# Mutations in a minibinder against a DNA primase/polymerase domain protein

The starting design is a 67-residue minibinder that lies against its target mainly through its third helix. The target is a DNA primase/polymerase bifunctional N-terminal domain-containing protein from Streptomycetaceae. Every structure and binding outcome here is computed, not measured.

Target sequence: MTYTRSGRLRSAAPNFNLGAAWLASANRDPQAAMDQWKAGRLAAIETGEVFNVVRVGDVQTGRAALADLWHADVPVGPVLHNRAEGCIEFLVTIRADTAWEMPRTGLIGRPAEGREPLSVAMPAPGMQRLGGRSWLVLPDGERRPTDPADLAVALRRAGARLRHDHP

Starting binder sequence: MKELTRKDIAALYKTLVKESGVSIKKFFRDLKYLLENLDEFDDLDDVIDGAFVYYMNYMKNKGDDDE

Around the beginning of helix 3, binder Asp42, Asp43, Asp45, Asp46 and Asp49 meet a basic patch formed by target Arg63, Arg83 and Arg129. Farther along, binder Phe52, Val53 and Met56 cover a hydrophobic surface that includes target Leu66, Trp70 and Leu136. Each variant is made from the incumbent, the best binder so far, and compared with it.

## 1. Methionine in place of Lys14

Lys14, in binder helix 1, only grazes target His166. Methionine here is predicted to impair binding. The variant has no reliable pose, and so marginal a contact does not explain the loss.

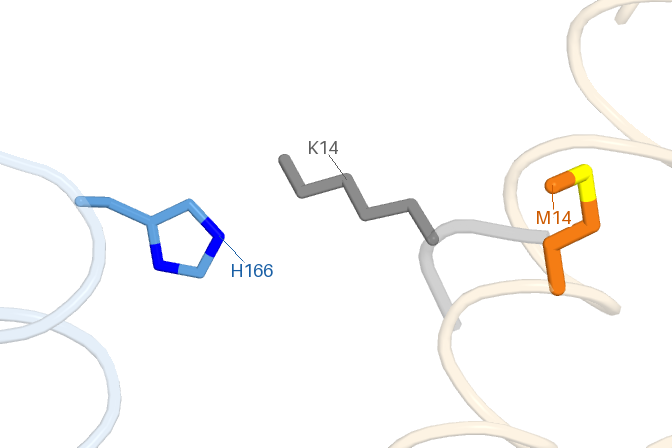
Methionine (orange) in place of binder Lys14 (gray), overlaid on the incumbent's pose beside target His166 (blue). Dashes in these pictures mark polar contacts in a single prediction; the description keeps to bonds found in a majority of the models.

## 2. Tyrosine in place of Asp49

Asp49, in helix 3, forms a salt bridge with target Arg63, hydrogen-bonds to His81 and rests against His81 and Leu136. Tyrosine brings a large predicted loss. No dependable pose emerges, probably because the mutation removes the charge and puts a bulky ring in a site suited to a short carboxylate.

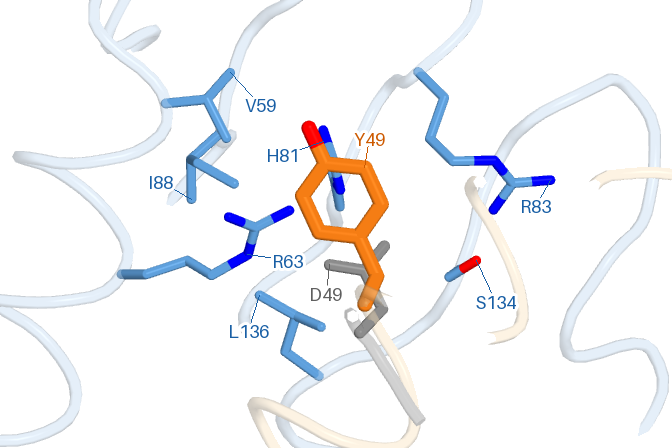
Tyrosine in place of Asp49, overlaid on the incumbent's pose near target Arg63, His81 and Leu136.

## 3. Leucine in place of both Phe41 and Met56

Loop residue Phe41 has no persistent target contact, while Met56, in helix 3, lies against target Leu66 and Trp70, with a backbone hydrogen bond to the latter. The variant is a poorer predicted binder, and its placement is uncertain. Leucine may fit the hydrophobic surface less well than methionine, but either mutation could be responsible.

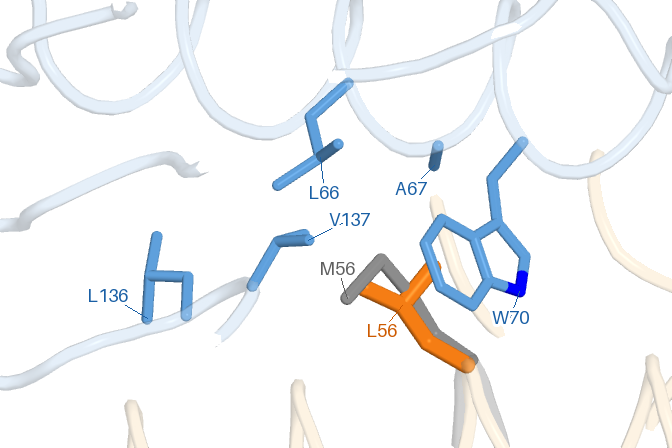
Leucine in place of Met56, with target Leu66, Trp70 and Val137.

## 4. Glutamine in place of Asp49

This mutation puts a neutral amide where the aspartate engages target Arg63, His81 and Leu136. It is predicted to impair binding severely, leaving no credible pose. Glutamine can still form hydrogen bonds, which suggests that the site needs aspartate's charge, its shorter reach or both.

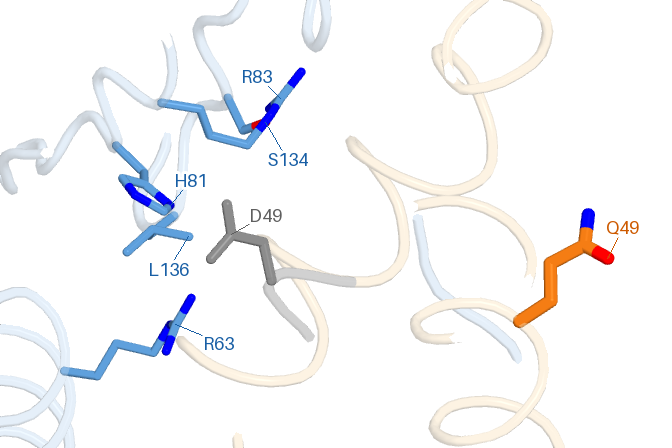
Glutamine in place of Asp49, overlaid on the incumbent's pose near target Arg63, His81 and Leu136.

## 5. Tyrosine in place of Asp42

Asp42, in the loop before helix 3, forms a salt bridge with target Arg83. The result is a predicted loss, with no well-defined pose. Removing an acid probably weakens the charge match with the basic patch.

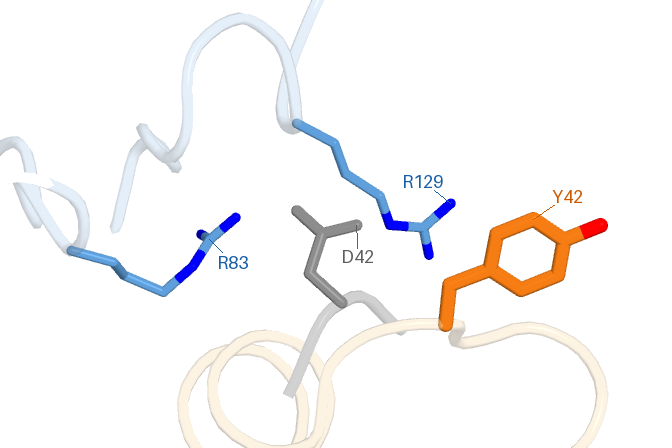
Tyrosine in place of Asp42, with target Arg83 and Arg129.

## 6. Tyrosine in place of Lys14

An aromatic ring replaces the lysine that brushes target His166. Predicted binding is essentially unchanged, and the mutation is not kept. Tyrosine settles against His166, but the pose shifts and binder Glu40 loses its backbone hydrogen bond to target Arg129. These changes may offset each other.

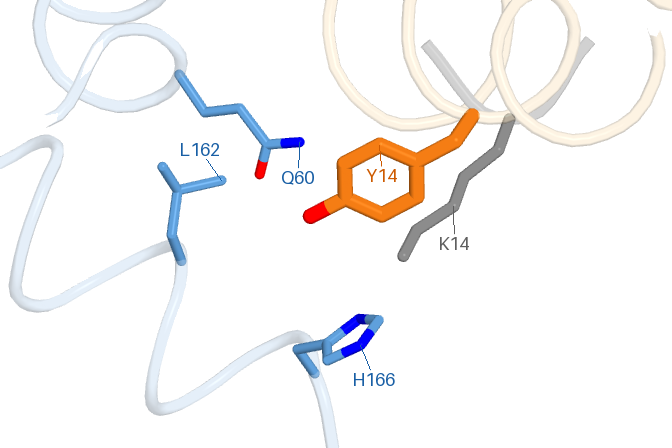
Tyrosine in place of Lys14, with target Gln60, Leu162 and His166.

## 7. Asparagine in place of Asp66

Asp66, in the binder's C-terminal tail, makes no lasting target contact. The variant is about level with the incumbent in predicted binding, so the starting design stays. Asparagine is likewise unengaged. A shifted pose lets binder Asp49 touch and hydrogen-bond to target Ser134, without evident benefit.

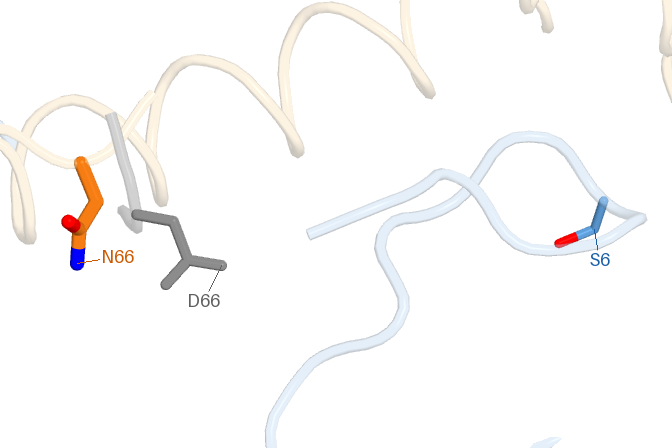
Asparagine in place of Asp66, with target Ser6.

## 8. Threonine in place of Val53

Val53, in helix 3, rests on target Leu136. Threonine is predicted to improve binding, and this variant becomes the incumbent.

Thr53 hydrogen-bonds to target Gln128 and the backbone of Trp135. As the pose shifts, binder Asn57 gains a hydrogen bond to the backbone of target Leu136, while binder Met56 and Asp49 reach target Val137 and Ser134, respectively. Some contacts with target Arg83 and His81 lapse, including the salt bridge from binder Asp42. Threonine keeps valine's branched shape but adds a hydroxyl, which probably suits the exposed polar groups along this target strand.

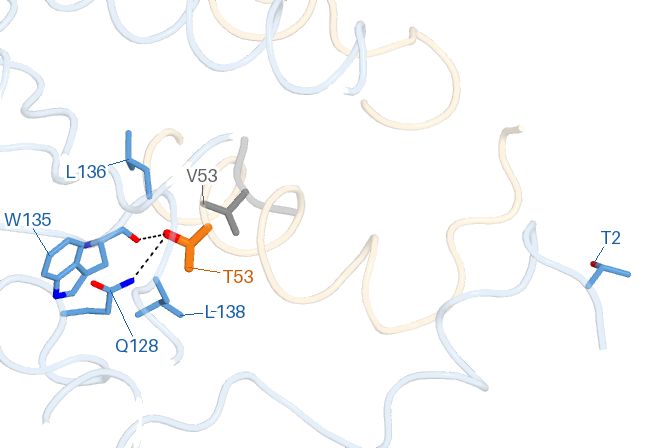
Threonine in place of Val53, with target Gln128, Trp135 and Leu136.

## 9. Tyrosine in place of Ile48 and valine in place of Asn57

In helix 3, Ile48 leans on target Arg63. Binder Asn57 hydrogen-bonds to the target backbone at Leu136 and Leu138 and touches Val137 and Leu138. The variant is a far poorer predicted binder, without a trustworthy pose. Valine cannot replace the amide's hydrogen bonds and tyrosine may crowd Arg63, but their effects cannot be separated.

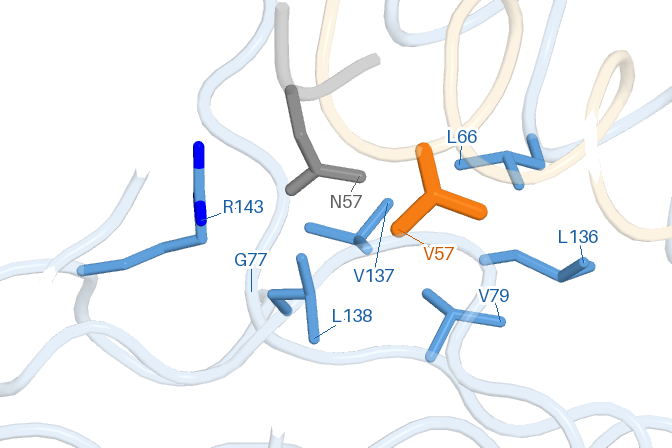
Valine in place of Asn57, overlaid on the incumbent's pose near target Leu136, Val137 and Leu138.

## 10. Alanine in place of Lys26 and valine in place of Asp45

Lys26, in helix 2, skims target Trp70. Asp45, in helix 3, forms a salt bridge with target Arg63 and lies against Arg83. A large predicted loss follows, and the pose is unresolved. Removal of the acid is the likelier cause, although neither mutation is tested alone.

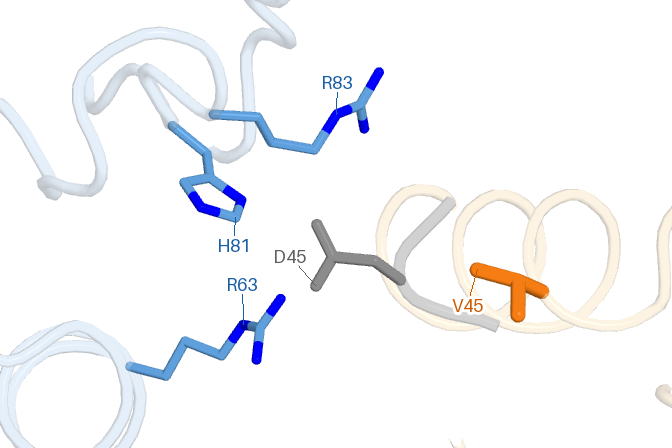
Valine in place of Asp45, overlaid on the incumbent's pose near target Arg63, His81 and Arg83.

## 11. Phenylalanine in place of Met56 and aspartate in place of Glu67

Met56 now contacts target Leu66, Trp70 and Val137, whereas the binder's terminal Glu67 has no stable partner. Together the mutations give a large predicted gain, and both pass into the new incumbent.

Phe56 keeps the same hydrophobic neighbours and adds a backbone hydrogen bond to target Arg143. In the shifted pose, binder Asn57 also bonds to Arg143, while binder Asp46 and Asp49 lose salt bridges to target Arg83. The rigid ring plausibly fills the hydrophobic site better. Asp67 stays unengaged, but a contribution from it is not excluded.

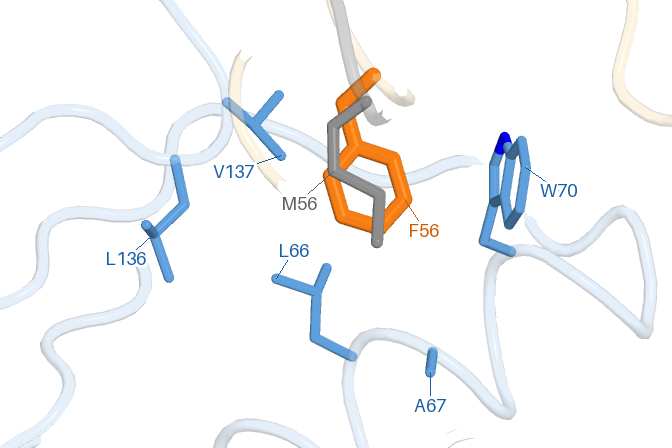
Phenylalanine in place of Met56, with target Leu66, Trp70 and Val137.

## 12. Methionine in place of Ala51 and tyrosine in place of Phe52

In helix 3, Ala51 has no regular target contact, and Phe52 sits among target Arg63, Leu66 and Leu136. The pair is predicted to impair binding greatly. Met51 remains free of the target, Tyr52 keeps the same neighbours, and binder Asp45 even gains polar interactions, so the contacts do not explain the loss. Burial of the tyrosine hydroxyl is one possible cost.

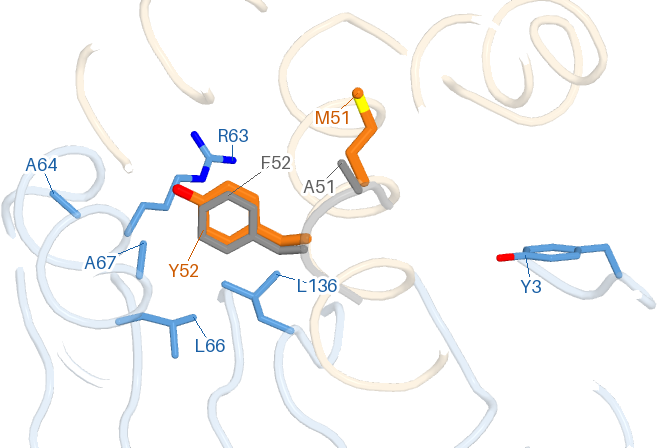
Methionine in place of Ala51 and tyrosine in place of Phe52, with target Arg63, Leu66 and Leu136.

## 13. Leucine in place of Ser20

Ser20, in helix 1, makes a backbone hydrogen bond to target His71. The leucine variant is a better predicted binder and takes over as incumbent. That bond persists as the pose shifts. Binder Asp45 regains contact with target His81, while binder Glu19 loses interactions with target Arg161 and Leu162, and binder Asp46 packs less against target Arg129. The contacts offer no clear explanation, though leucine's greater helix propensity may help.

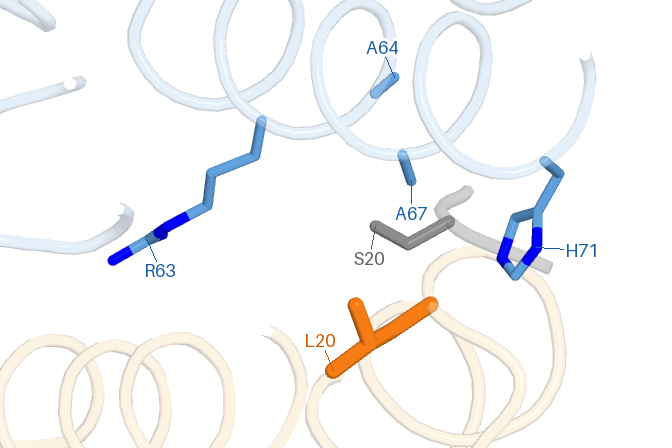
Leucine in place of Ser20, with target Ala64, Ala67 and His71.

## 14. Aspartate in place of Glu19

Glu19, in helix 1, has only glancing contact with target Ala64, Ala67, His71 and Leu162. Shortening it produces a predicted loss. Asp19 gains a backbone hydrogen bond to target His71 as binder Leu20 loses its own, and binder Asp45 trades contact with target His81 for a backbone bond to Arg63. Aspartate may support the helix less well than glutamate.

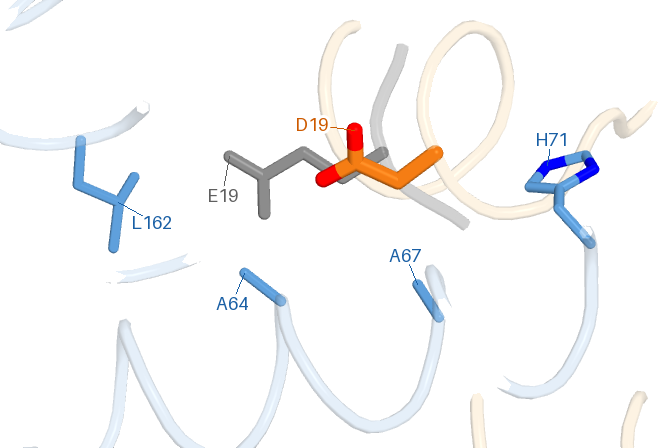
Aspartate in place of Glu19, with target Ala64, Ala67, His71 and Leu162.

## 15. Isoleucine in place of Asp49

Asp49 still pairs with target Arg63, hydrogen-bonds to His81 and touches Leu136. Isoleucine makes a much poorer predicted binder, with no convincing pose. Aromatic, amide and aliphatic replacements all fare badly, pointing to a need for the short carboxylate.

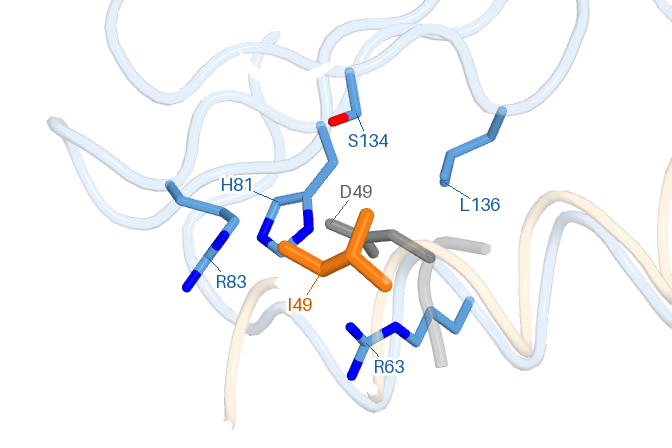
Isoleucine in place of Asp49, overlaid on the incumbent's pose near target Arg63, His81 and Leu136.

## 16. Valine in place of Tyr55

Tyr55, in helix 3, lightly contacts target Trp70 and His71. Valine is predicted to impair binding. Binder Val55 and Met59 both settle against Trp70 and new backbone hydrogen bonds appear, although binder Asp45 leaves target His81. These changes do not readily explain the loss, which may reflect valine's low helix propensity.

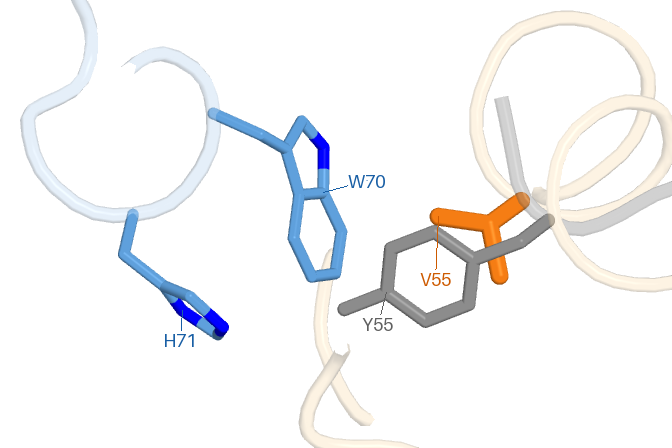
Valine in place of Tyr55, with target Trp70 and His71.

## 17. Tryptophan in place of Asn57 and isoleucine in place of Tyr58

Asn57 hydrogen-bonds to target Arg143 and the backbone of Leu136 and Leu138, while its helix neighbour Tyr58 rests on target Pro14. The predicted loss is large. In a shifted pose, Trp57 contacts only Pro14 and Ile58 disengages. New contacts elsewhere, including binder Ala51 with target Tyr3, apparently cannot replace the asparagine's hydrogen bonds, though both mutations may contribute.

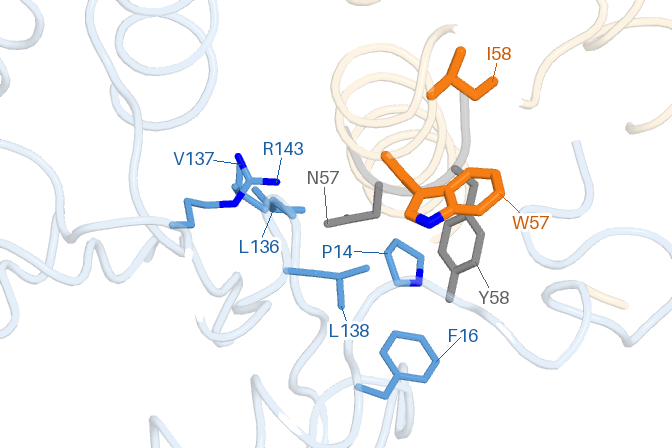
Tryptophan in place of Asn57 and isoleucine in place of Tyr58, with target Pro14, Leu136, Leu138 and Arg143.

## The final design and what the target favors

Variant 13 is the best overall, carrying Leu20, Thr53, Phe56 and Asp67. It is a far better predicted binder than the starting design, and its interface is modelled with confidence.

Final binder sequence: MKELTRKDIAALYKTLVKELGVSIKKFFRDLKYLLENLDEFDDLDDVIDGAFTYYFNYMKNKGDDDD

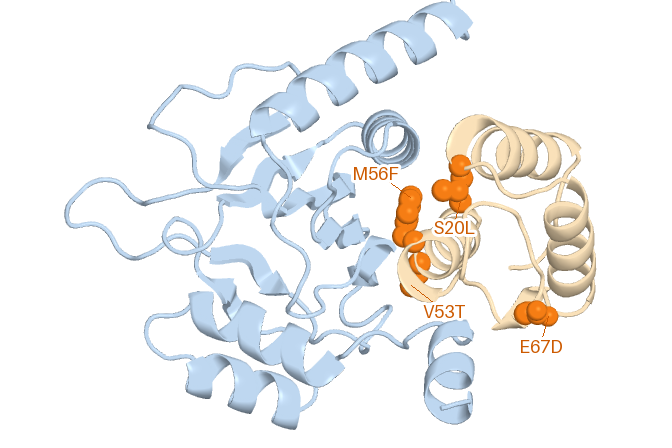
The final complex, with the target pale blue, the binder pale orange and side chains that differ from the start as orange spheres.

The predictions favor acids facing target Arg63, Arg83 and Arg129. The evidence is strongest for binder Asp49, with support for Asp42 and, less directly, Asp45. They also favor phenylalanine at binder positions 52 and 56, over target Leu66, Trp70, Leu136 and Val137, although this rests on paired mutations. Along target Trp135 to Leu138, they favor small polar side chains that can bond to the backbone, as binder Thr53 and Asn57 do. At the margins, binder Glu19, Leu20 and Tyr55 are preferred to the alternatives tried.

The changes to avoid, on these predictions, are neutralizing the acidic cluster and, more tentatively, making binder position 57 hydrophobic or adding a hydroxyl at position 52. Added contacts alone do not ensure a predicted gain.